Shaping a nanobody against a CVNH domain protein

The target, a CVNH domain-containing protein from Hypocreales, has this sequence: MKYSAIILSAGLVATAAAKDVSVCKGTGFTECIPITSAWTCDNLESKDGRPFVSGKVTSWGSCDIFSKSGCTGISNTVDTDGWSKFPFDVLSIRC

The starting binder is this nanobody: DVQLVESGGGLVQPGGSLRLSCAASESIDPFTRMAWYRQGPGEQRELVAVIRGSGSTEYADSVKGRFTISRDNAKNMVYLLMSNLRPEDTAVYYCNRFRGTPWGQGTQVTVSS

Computed backbone of the complex, before any changes:
């Protein structure tokens, strides 16, 4: 599929660039782990089963957060300001 | 705590091939996805290839058909086979897993005549 449309925006940073995100099991950015994500969908792995309920981008830019695995369900954006409480439990992310 | 060490880079002519290796200091959870990234001079680190626990792979459009990611969990290794290399593939290559492990030093790949 060809699309010239994607070319570009001024000041373009490559869409493949990886972003760093802090995702946290407590509200207010507590009990956090760092993750790296980019243009592929990444399911958030929680070893103890507790959901991630706050988070922010720690590098630059923004990512899409999703309420279901596989980048499905309800979505929203997380950026460097972050969410001290996500609008839903976040199960997957794509940056 | 897992440490990842990249190797196998070097100077190669356009059209050449290299295989990069990523050695982990401990067993990597076989279900955790692994990935290769690269960073050129003055650029941000970009995702090149992913291999998931299921074995499924995804590649950046710029490398599809030329690069192959694979993993050997018994040896705690991840590989990137690069073929038909181009000057724009010149970068430092890093491997990492989904959870933020400190980035290694990477391995330099230079494609130049």
């Amino acid at each position: 599929m060809k699309y010239s449309a994607i070319i570009l925006s001024a000041g373009l940073v490559a869409t493949a660039a990886a972003k760093d995100v802090s995702v946290c099991k407590g509200t207010g950015f507590t009990e956090c782990i760092p993750i790296t994500s980019a243009w592929t969908c990444d399911n958030l792995e929680s070893k103890d089963g507790r959901p991630f309920v706050s988070g922010k981008v720690t590098s630059w830019g923004s990512c899409d957060i999703f309420s279901k695995s596989g980048c499905t369900g309800i979505s929203n954006t997380v950026d460097t300001d972050g969410w001290s409480k996500f609008p839903f439990d976040v199960l997957s992310i794509r940056c | 705590d897992v440490q990842l060490v990249e190797s196998g880079g070097g100077l190669v002519q356009p059209g050449g091939s290299l295989r990069l290796s990523c050695a982990a200091s401990e067993s990597i959870d076989p279900f955790t996805r692994m990935a290769w990234y690269r960073q050129g001079p003055g650029e941000q680190r970009e995702l090149v290839a992913v291999i998931r626990g299921s074995g499924s792979t995804e590649y950046a459009d710029s490398v599809k058909g030329r690069f192959t990611i694979s993993r050997d969990n018994a040896k705690n290794m991840v590989y990137l086979l690069m073929s038909n290399l181009r000057p724009e593939d010149t970068a430092v290559y890093y491997c990492n897993r989904f959870r933020g492990t400190p980035w290694g030093q990477g391995t330099q790949v230079t494609v130049s005549s």

The site includes target residues A16 to A18, the strand from I33 to T36, and the loop from A38 to E45. The binder meets it with its framework and its three variable loops, CDR1 to CDR3. Numbering is sequential along each chain, rather than by an antibody scheme. All structures and binding effects here are predicted by computation, not measured. Each design mutates the baseline, the best binder so far, and is compared with it.

What happens with F to L at position 31 and F to E at position 98? Binder F31 grazes target E45, while F98, in CDR3, rests on target I35, D42, L44 and E45 and shares a backbone hydrogen bond with T36. The modelled interface deteriorates. No reliable pose emerges, but glutamate probably suits this greasy, acidic patch poorly.

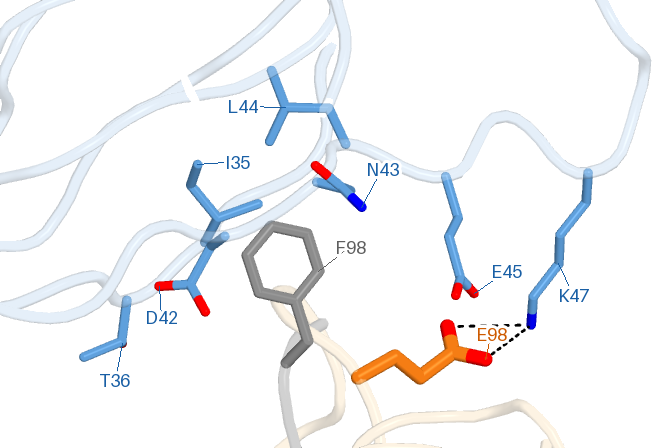
F to E at position 98 near target I35, D42, L44 and E45, with the old side chain gray, the new one orange and target residues blue. Throughout, dashed lines are the polar contacts of just the one model drawn; the text follows the consensus of the predictions, so the two can differ.

How about E to D at position 58 and Y to N at position 59? In CDR2, E58 lies against target W39 and T40, and Y59 brushes W39. The modelled interface deteriorates here too. The pose is uncertain, though shorter side chains may cover the tryptophan less well.

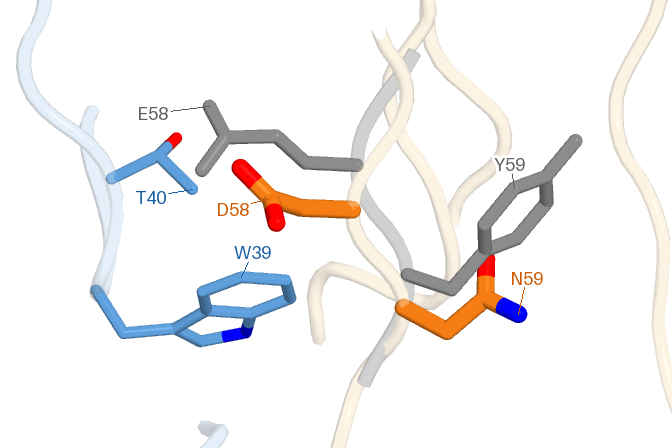
E to D at position 58 and Y to N at position 59, beside target W39 and T40.

Can the binder take E to T at position 58 with F to R at position 98? These residues cover target W39 and the I35 patch, respectively. The modelled interface deteriorates sharply, leaving no dependable pose. Arginine might complement the nearby acids, but perhaps replaces nonpolar packing poorly.

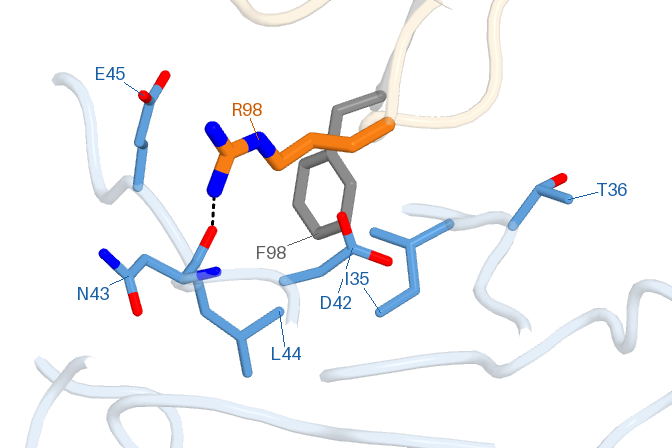
F to R at position 98, near target I35, D42 and E45.

What of R to K at position 52 and E to R at position 58? Binder R52 hydrogen-bonds to the backbone of target C41, near E58's contact with T40. A large deterioration follows in the modelled interface. The pose is unresolved; lysine's shorter reach or the charge reversal could be responsible.

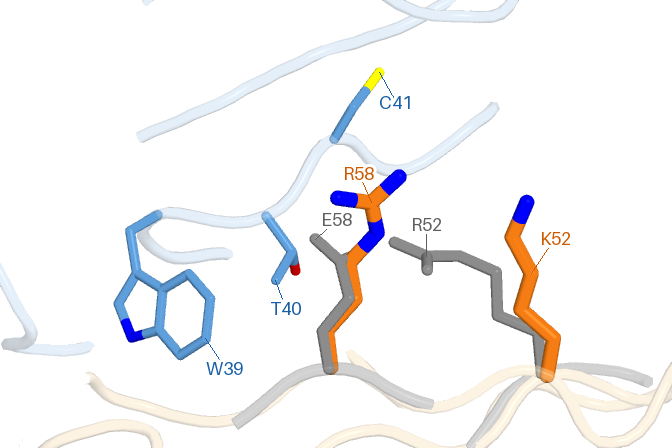
R to K at position 52 and E to R at position 58, overlaid on the earlier pose beside target W39, T40 and C41.

Now consider E to A at position 58, F to I at position 98 and G to R at position 100. Besides the packing at 58 and 98, these involve G100's backbone hydrogen bond to target P34, so what follows? The modelled interface deteriorates greatly. Without a trustworthy pose, lost packing cannot be separated from possible crowding by arginine.

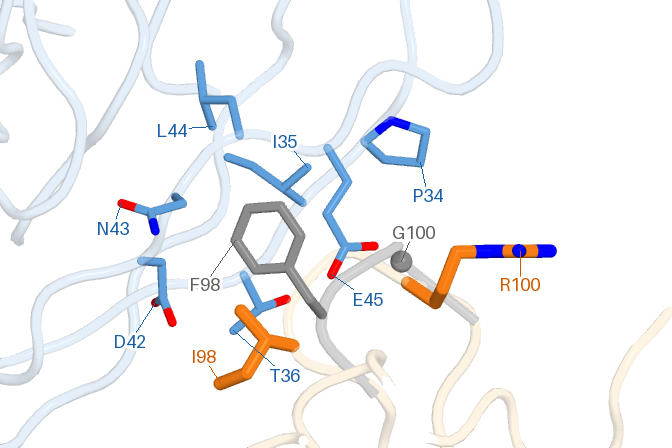
F to I at position 98 and G to R at position 100, overlaid on the earlier pose near target P34 to T36.

What do R to T at position 33 and R to K at position 99 do? Binder R33 forms a salt bridge with target D42 and a hydrogen bond to the T36 backbone; R99 leans on target I33. The modelled interface deteriorates badly. No clear pose remains, but threonine cannot make that salt bridge, a plausible cause.

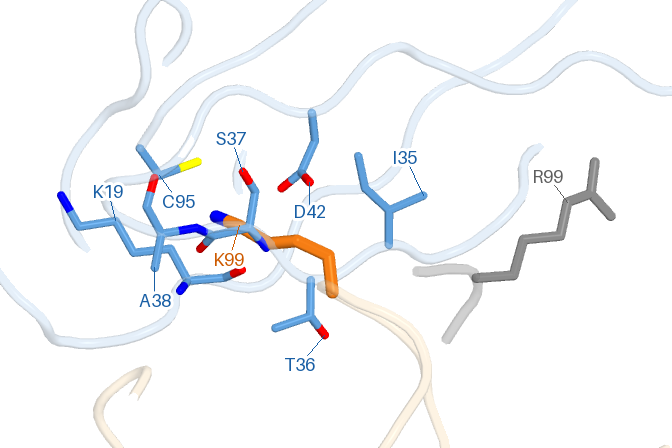
R to K at position 99, overlaid on the earlier pose near target I35, T36 and D42.

Where do V to I at position 50 and R to D at position 52 lead? Binder V50 just reaches target T40, and R52 bonds to the target's C41 backbone. Again the modelled interface deteriorates steeply, with the pose in doubt. Aspartate cannot donate arginine's hydrogen bonds and may be repelled by target D42.

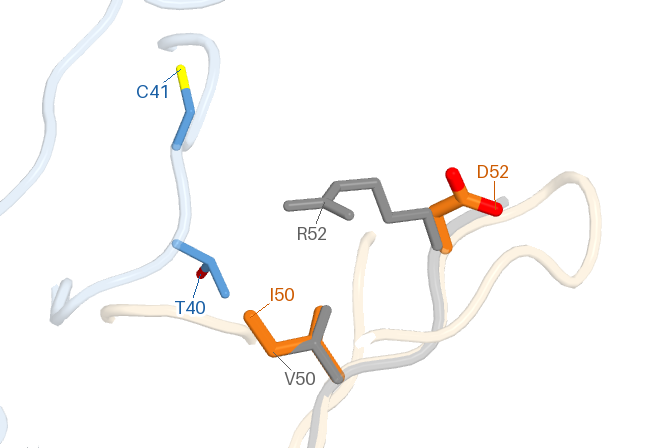
V to I at position 50 and R to D at position 52, overlaid on the earlier pose beside target T40 and C41.

And F to M at position 98 with R to F at position 99? The old pair sits on the target's I35 patch and I33. The modelled interface improves, and this design becomes the baseline. M98 keeps its predecessor's contacts except target E45, while F99 spreads across target I33, I35, L44 and E45. Broader hydrophobic packing probably outweighs the loss of binder T32's hydrogen bond to target E45.

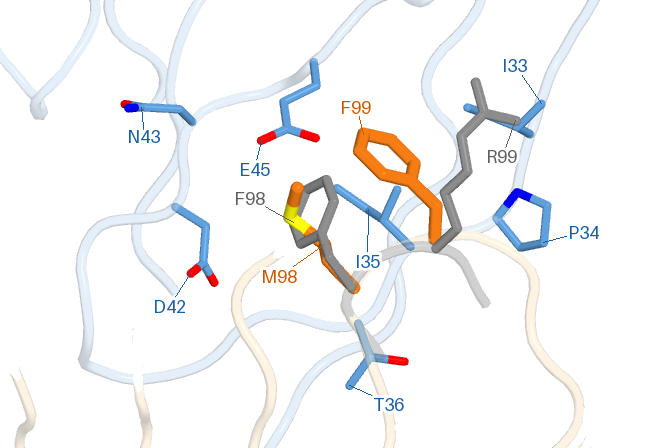
F to M at position 98 and R to F at position 99, near target I33, I35 and E45.

What comes of Y to Q at position 59, M to R at position 98 and F to L at position 99? Binder Y59 skims target W39, while M98 and F99 share target I35 and L44. The modelled interface deteriorates severely. Its geometry is uncertain, but adding charge and removing a ring may undo the hydrophobic cover.

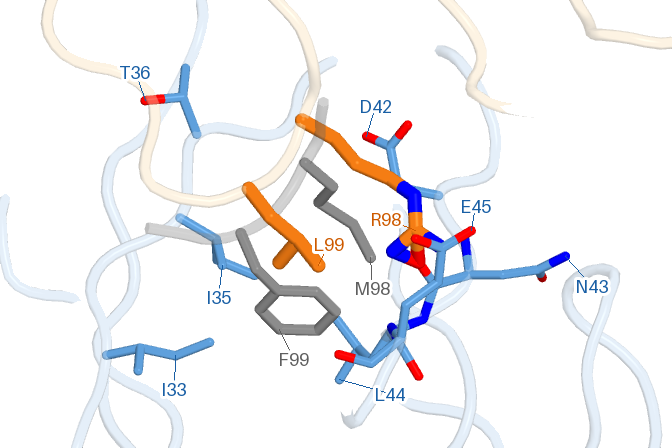
M to R at position 98 and F to L at position 99, near target I33, I35 and L44.

How does the binder fare with R to L at position 33, R to K at position 52 and G to A at position 100? The old residues bond to target T36 and D42, C41, and P34, respectively. The modelled interface deteriorates heavily, and no pose is convincing. Replacing both arginines plausibly removes polar anchors, although alanine may contribute.

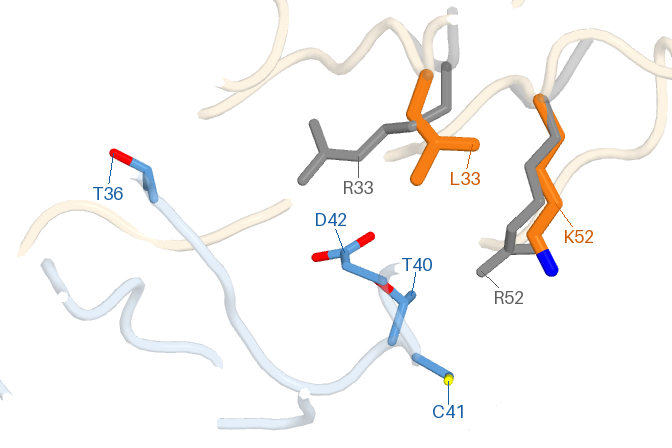
R to L at position 33 and R to K at position 52, overlaid on the earlier pose near target T36, C41 and D42.

What about S to D at position 54, M to L at position 98 and G to Q at position 100? Binder S54 has no lasting contact, M98 packs against target I35, D42 and L44, and G100 pairs with the target's P34 backbone. The modelled interface improves, and all three mutations carry forward. D54 stays free, L98 gives up target L44, and F99 gains target F52. Q100 keeps the backbone bond, packs on target P34 and I35, and adds hydrogen bonds to D20, T36 and the I35 backbone. Its amide, both donor and acceptor, is the likeliest source of the gain.

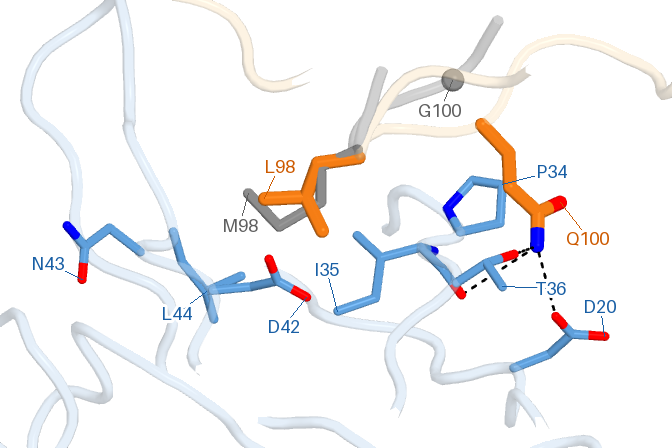
M to L at position 98 and G to Q at position 100, near target D20 and P34 to T36.

What if L to I at position 98 accompanies Q to G at position 100? Binder L98 touches target I35 and D42, and Q100 links target D20 with the strand. The modelled interface deteriorates. I98 keeps leucine's contacts, whereas G100 retains only the backbone bond to target P34, which points to the missing glutamine side chain.

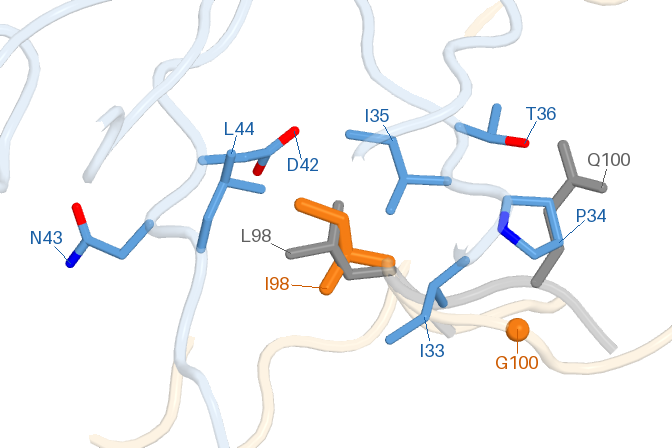
L to I at position 98 and Q to G at position 100, near target P34, I35 and D42.

Do T to S at position 32 and T to L at position 101 matter? Neither threonine steadily touches the target in this baseline. The modelled interface improves, making this the new baseline. Neither replacement makes steady contact, binder Q44 loses its hydrogen bond to target W60, and Q100 stops packing on target I35. The contacts do not explain the gain.

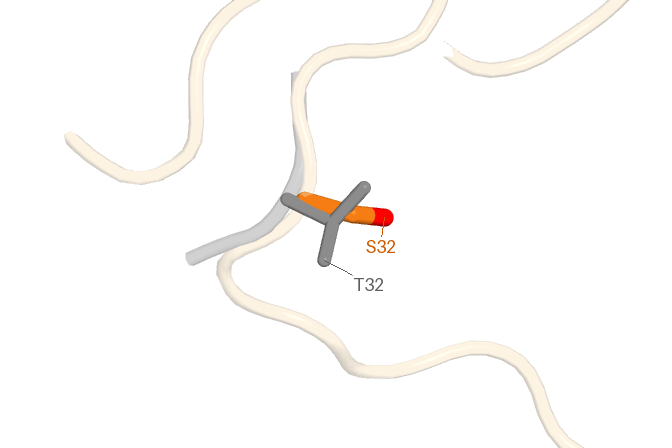
T to S at position 32, with no target residue close enough to draw.

What results from L to F at position 98, F to G at position 99 and Q to D at position 100? Together the old residues cover the target strand, with F99 also reaching target L44, E45 and F52. The modelled interface deteriorates drastically. No firm pose is available, but losing both the ring at 99 and the amide at 100 is a likely cause.

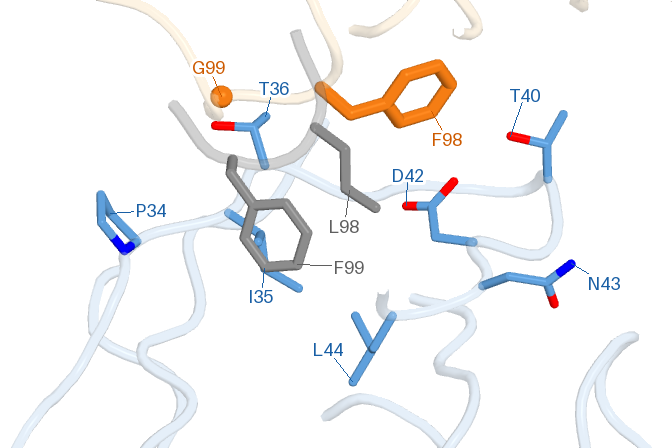
L to F at position 98 and F to G at position 99, near target I35, D42 and L44.

How do F to S at position 31 and M to R at position 34 compare? In CDR1, F31 grazes target E45 and M34 has no consistent partner. The modelled interface is essentially unchanged, so the baseline stands. S31 still grazes target E45 and R34 finds no partner, suggesting both positions are peripheral. Elsewhere, binder L47 gains a backbone hydrogen bond to target W39, and F99 leaves target E45.

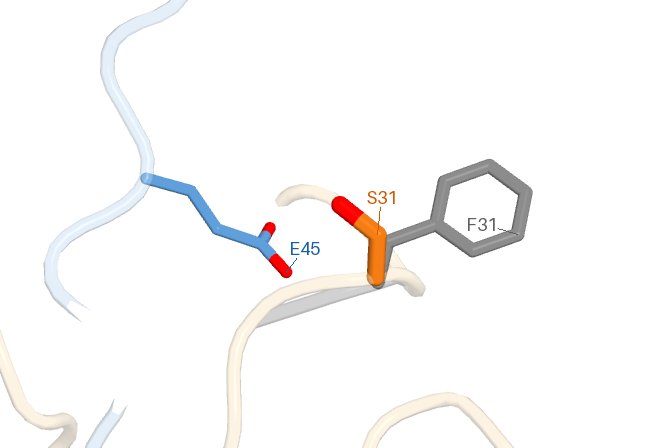
F to S at position 31, beside target E45.

What follows Y to E at position 59, L to E at position 98 and F to V at position 99? Binder Y59 brushes target W39, while L98 and F99 cover the hydrophobic patch around target I35. The modelled interface deteriorates markedly. E59 still brushes the tryptophan, but E98 lies near the like-charged target E45, and V99 takes over the backbone bond to target T36. Binder Q100 loses its bonds to target D20 and P34, and R33 its bond to T36. Repulsion and a smaller side chain seem to shift CDR3 along the strand.

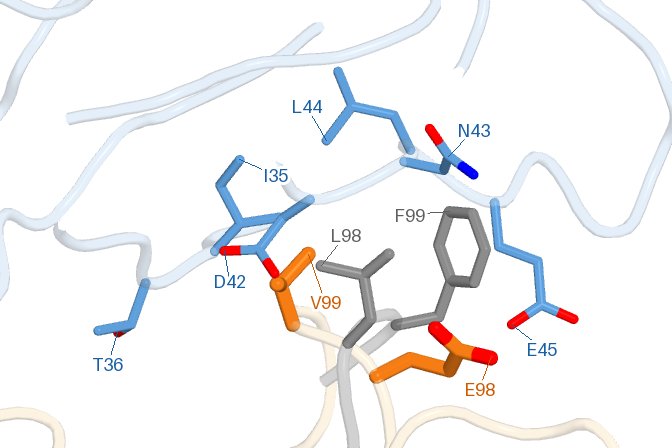
L to E at position 98 and F to V at position 99, with the old binder overlaid on the new pose near target T36, D42 and E45.

And L to F at position 98 with Q to D at position 100? Both old residues hydrogen-bond to target T36, and Q100 also to D20. The modelled interface deteriorates strongly. F98 packs on target I35, T36, D42 and L44 but lacks the backbone bond, while D100 keeps only its backbone bond to target P34. Aspartate is probably too short, and unfavorably charged, to replace glutamine near target D20.

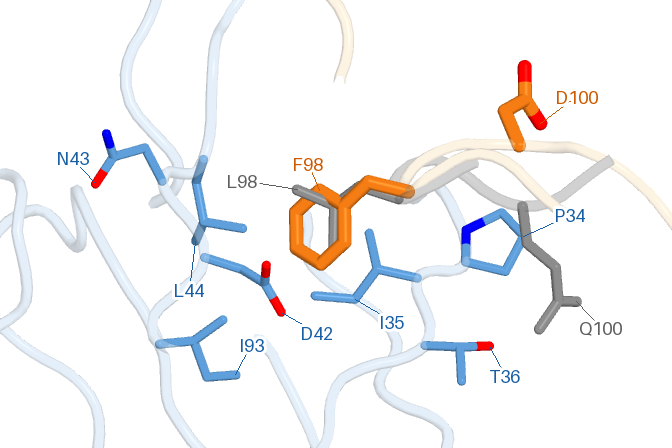
L to F at position 98 and Q to D at position 100, near target P34, T36 and D42.

What is the effect of Y to D at position 59 and F to L at position 99? Binder Y59 skims target W39, and F99 spans target I33, I35, L44, E45 and F52. The modelled interface deteriorates. D59 keeps the glancing contact, but L99 reaches only target I33, suggesting that leucine cannot cover what the ring does.

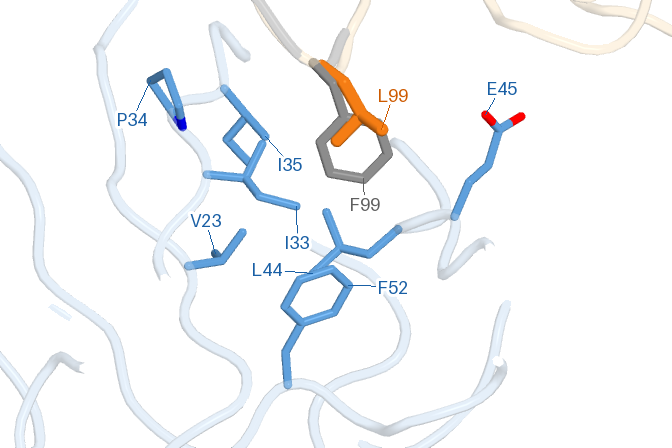
F to L at position 99, near target I33, I35, L44 and F52.

The best design overall carries S32, D54, L98, F99, Q100 and L101, and its confidently modelled interface is greatly improved over the start: DVQLVESGGGLVQPGGSLRLSCAASESIDPFSRMAWYRQGPGEQRELVAVIRGDGSTEYADSVKGRFTISRDNAKNMVYLLMSNLRPEDTAVYYCNRLFQLPWGQGTQVTVSS

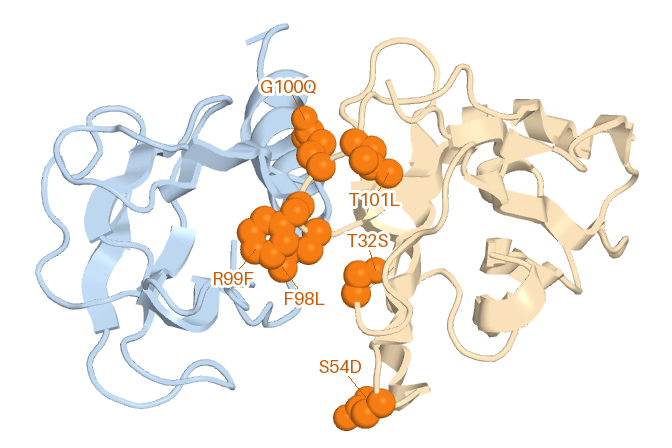
The final complex, with the target pale blue, the binder pale orange and the mutated side chains as orange spheres.

Because every design combines mutations, individual preferences remain inferences. The predictions favor a CDR3 whose backbone pairs with target P34 and T36, with a nonpolar residue such as leucine at 98, phenylalanine at 99 over target I33, I35, L44 and F52, and glutamine at 100 bonding to target D20 and T36. They favor keeping binder R33 against target D42, R52 against the target's C41 backbone, and E58 on target W39 and T40. The unmutated framework also contributes, with binder R45 and L47 bonding to the backbone of target A18 and A16. They disfavor either charge at 98, smaller side chains at 99, aspartate at 100, and replacing the arginines at 33 and 52.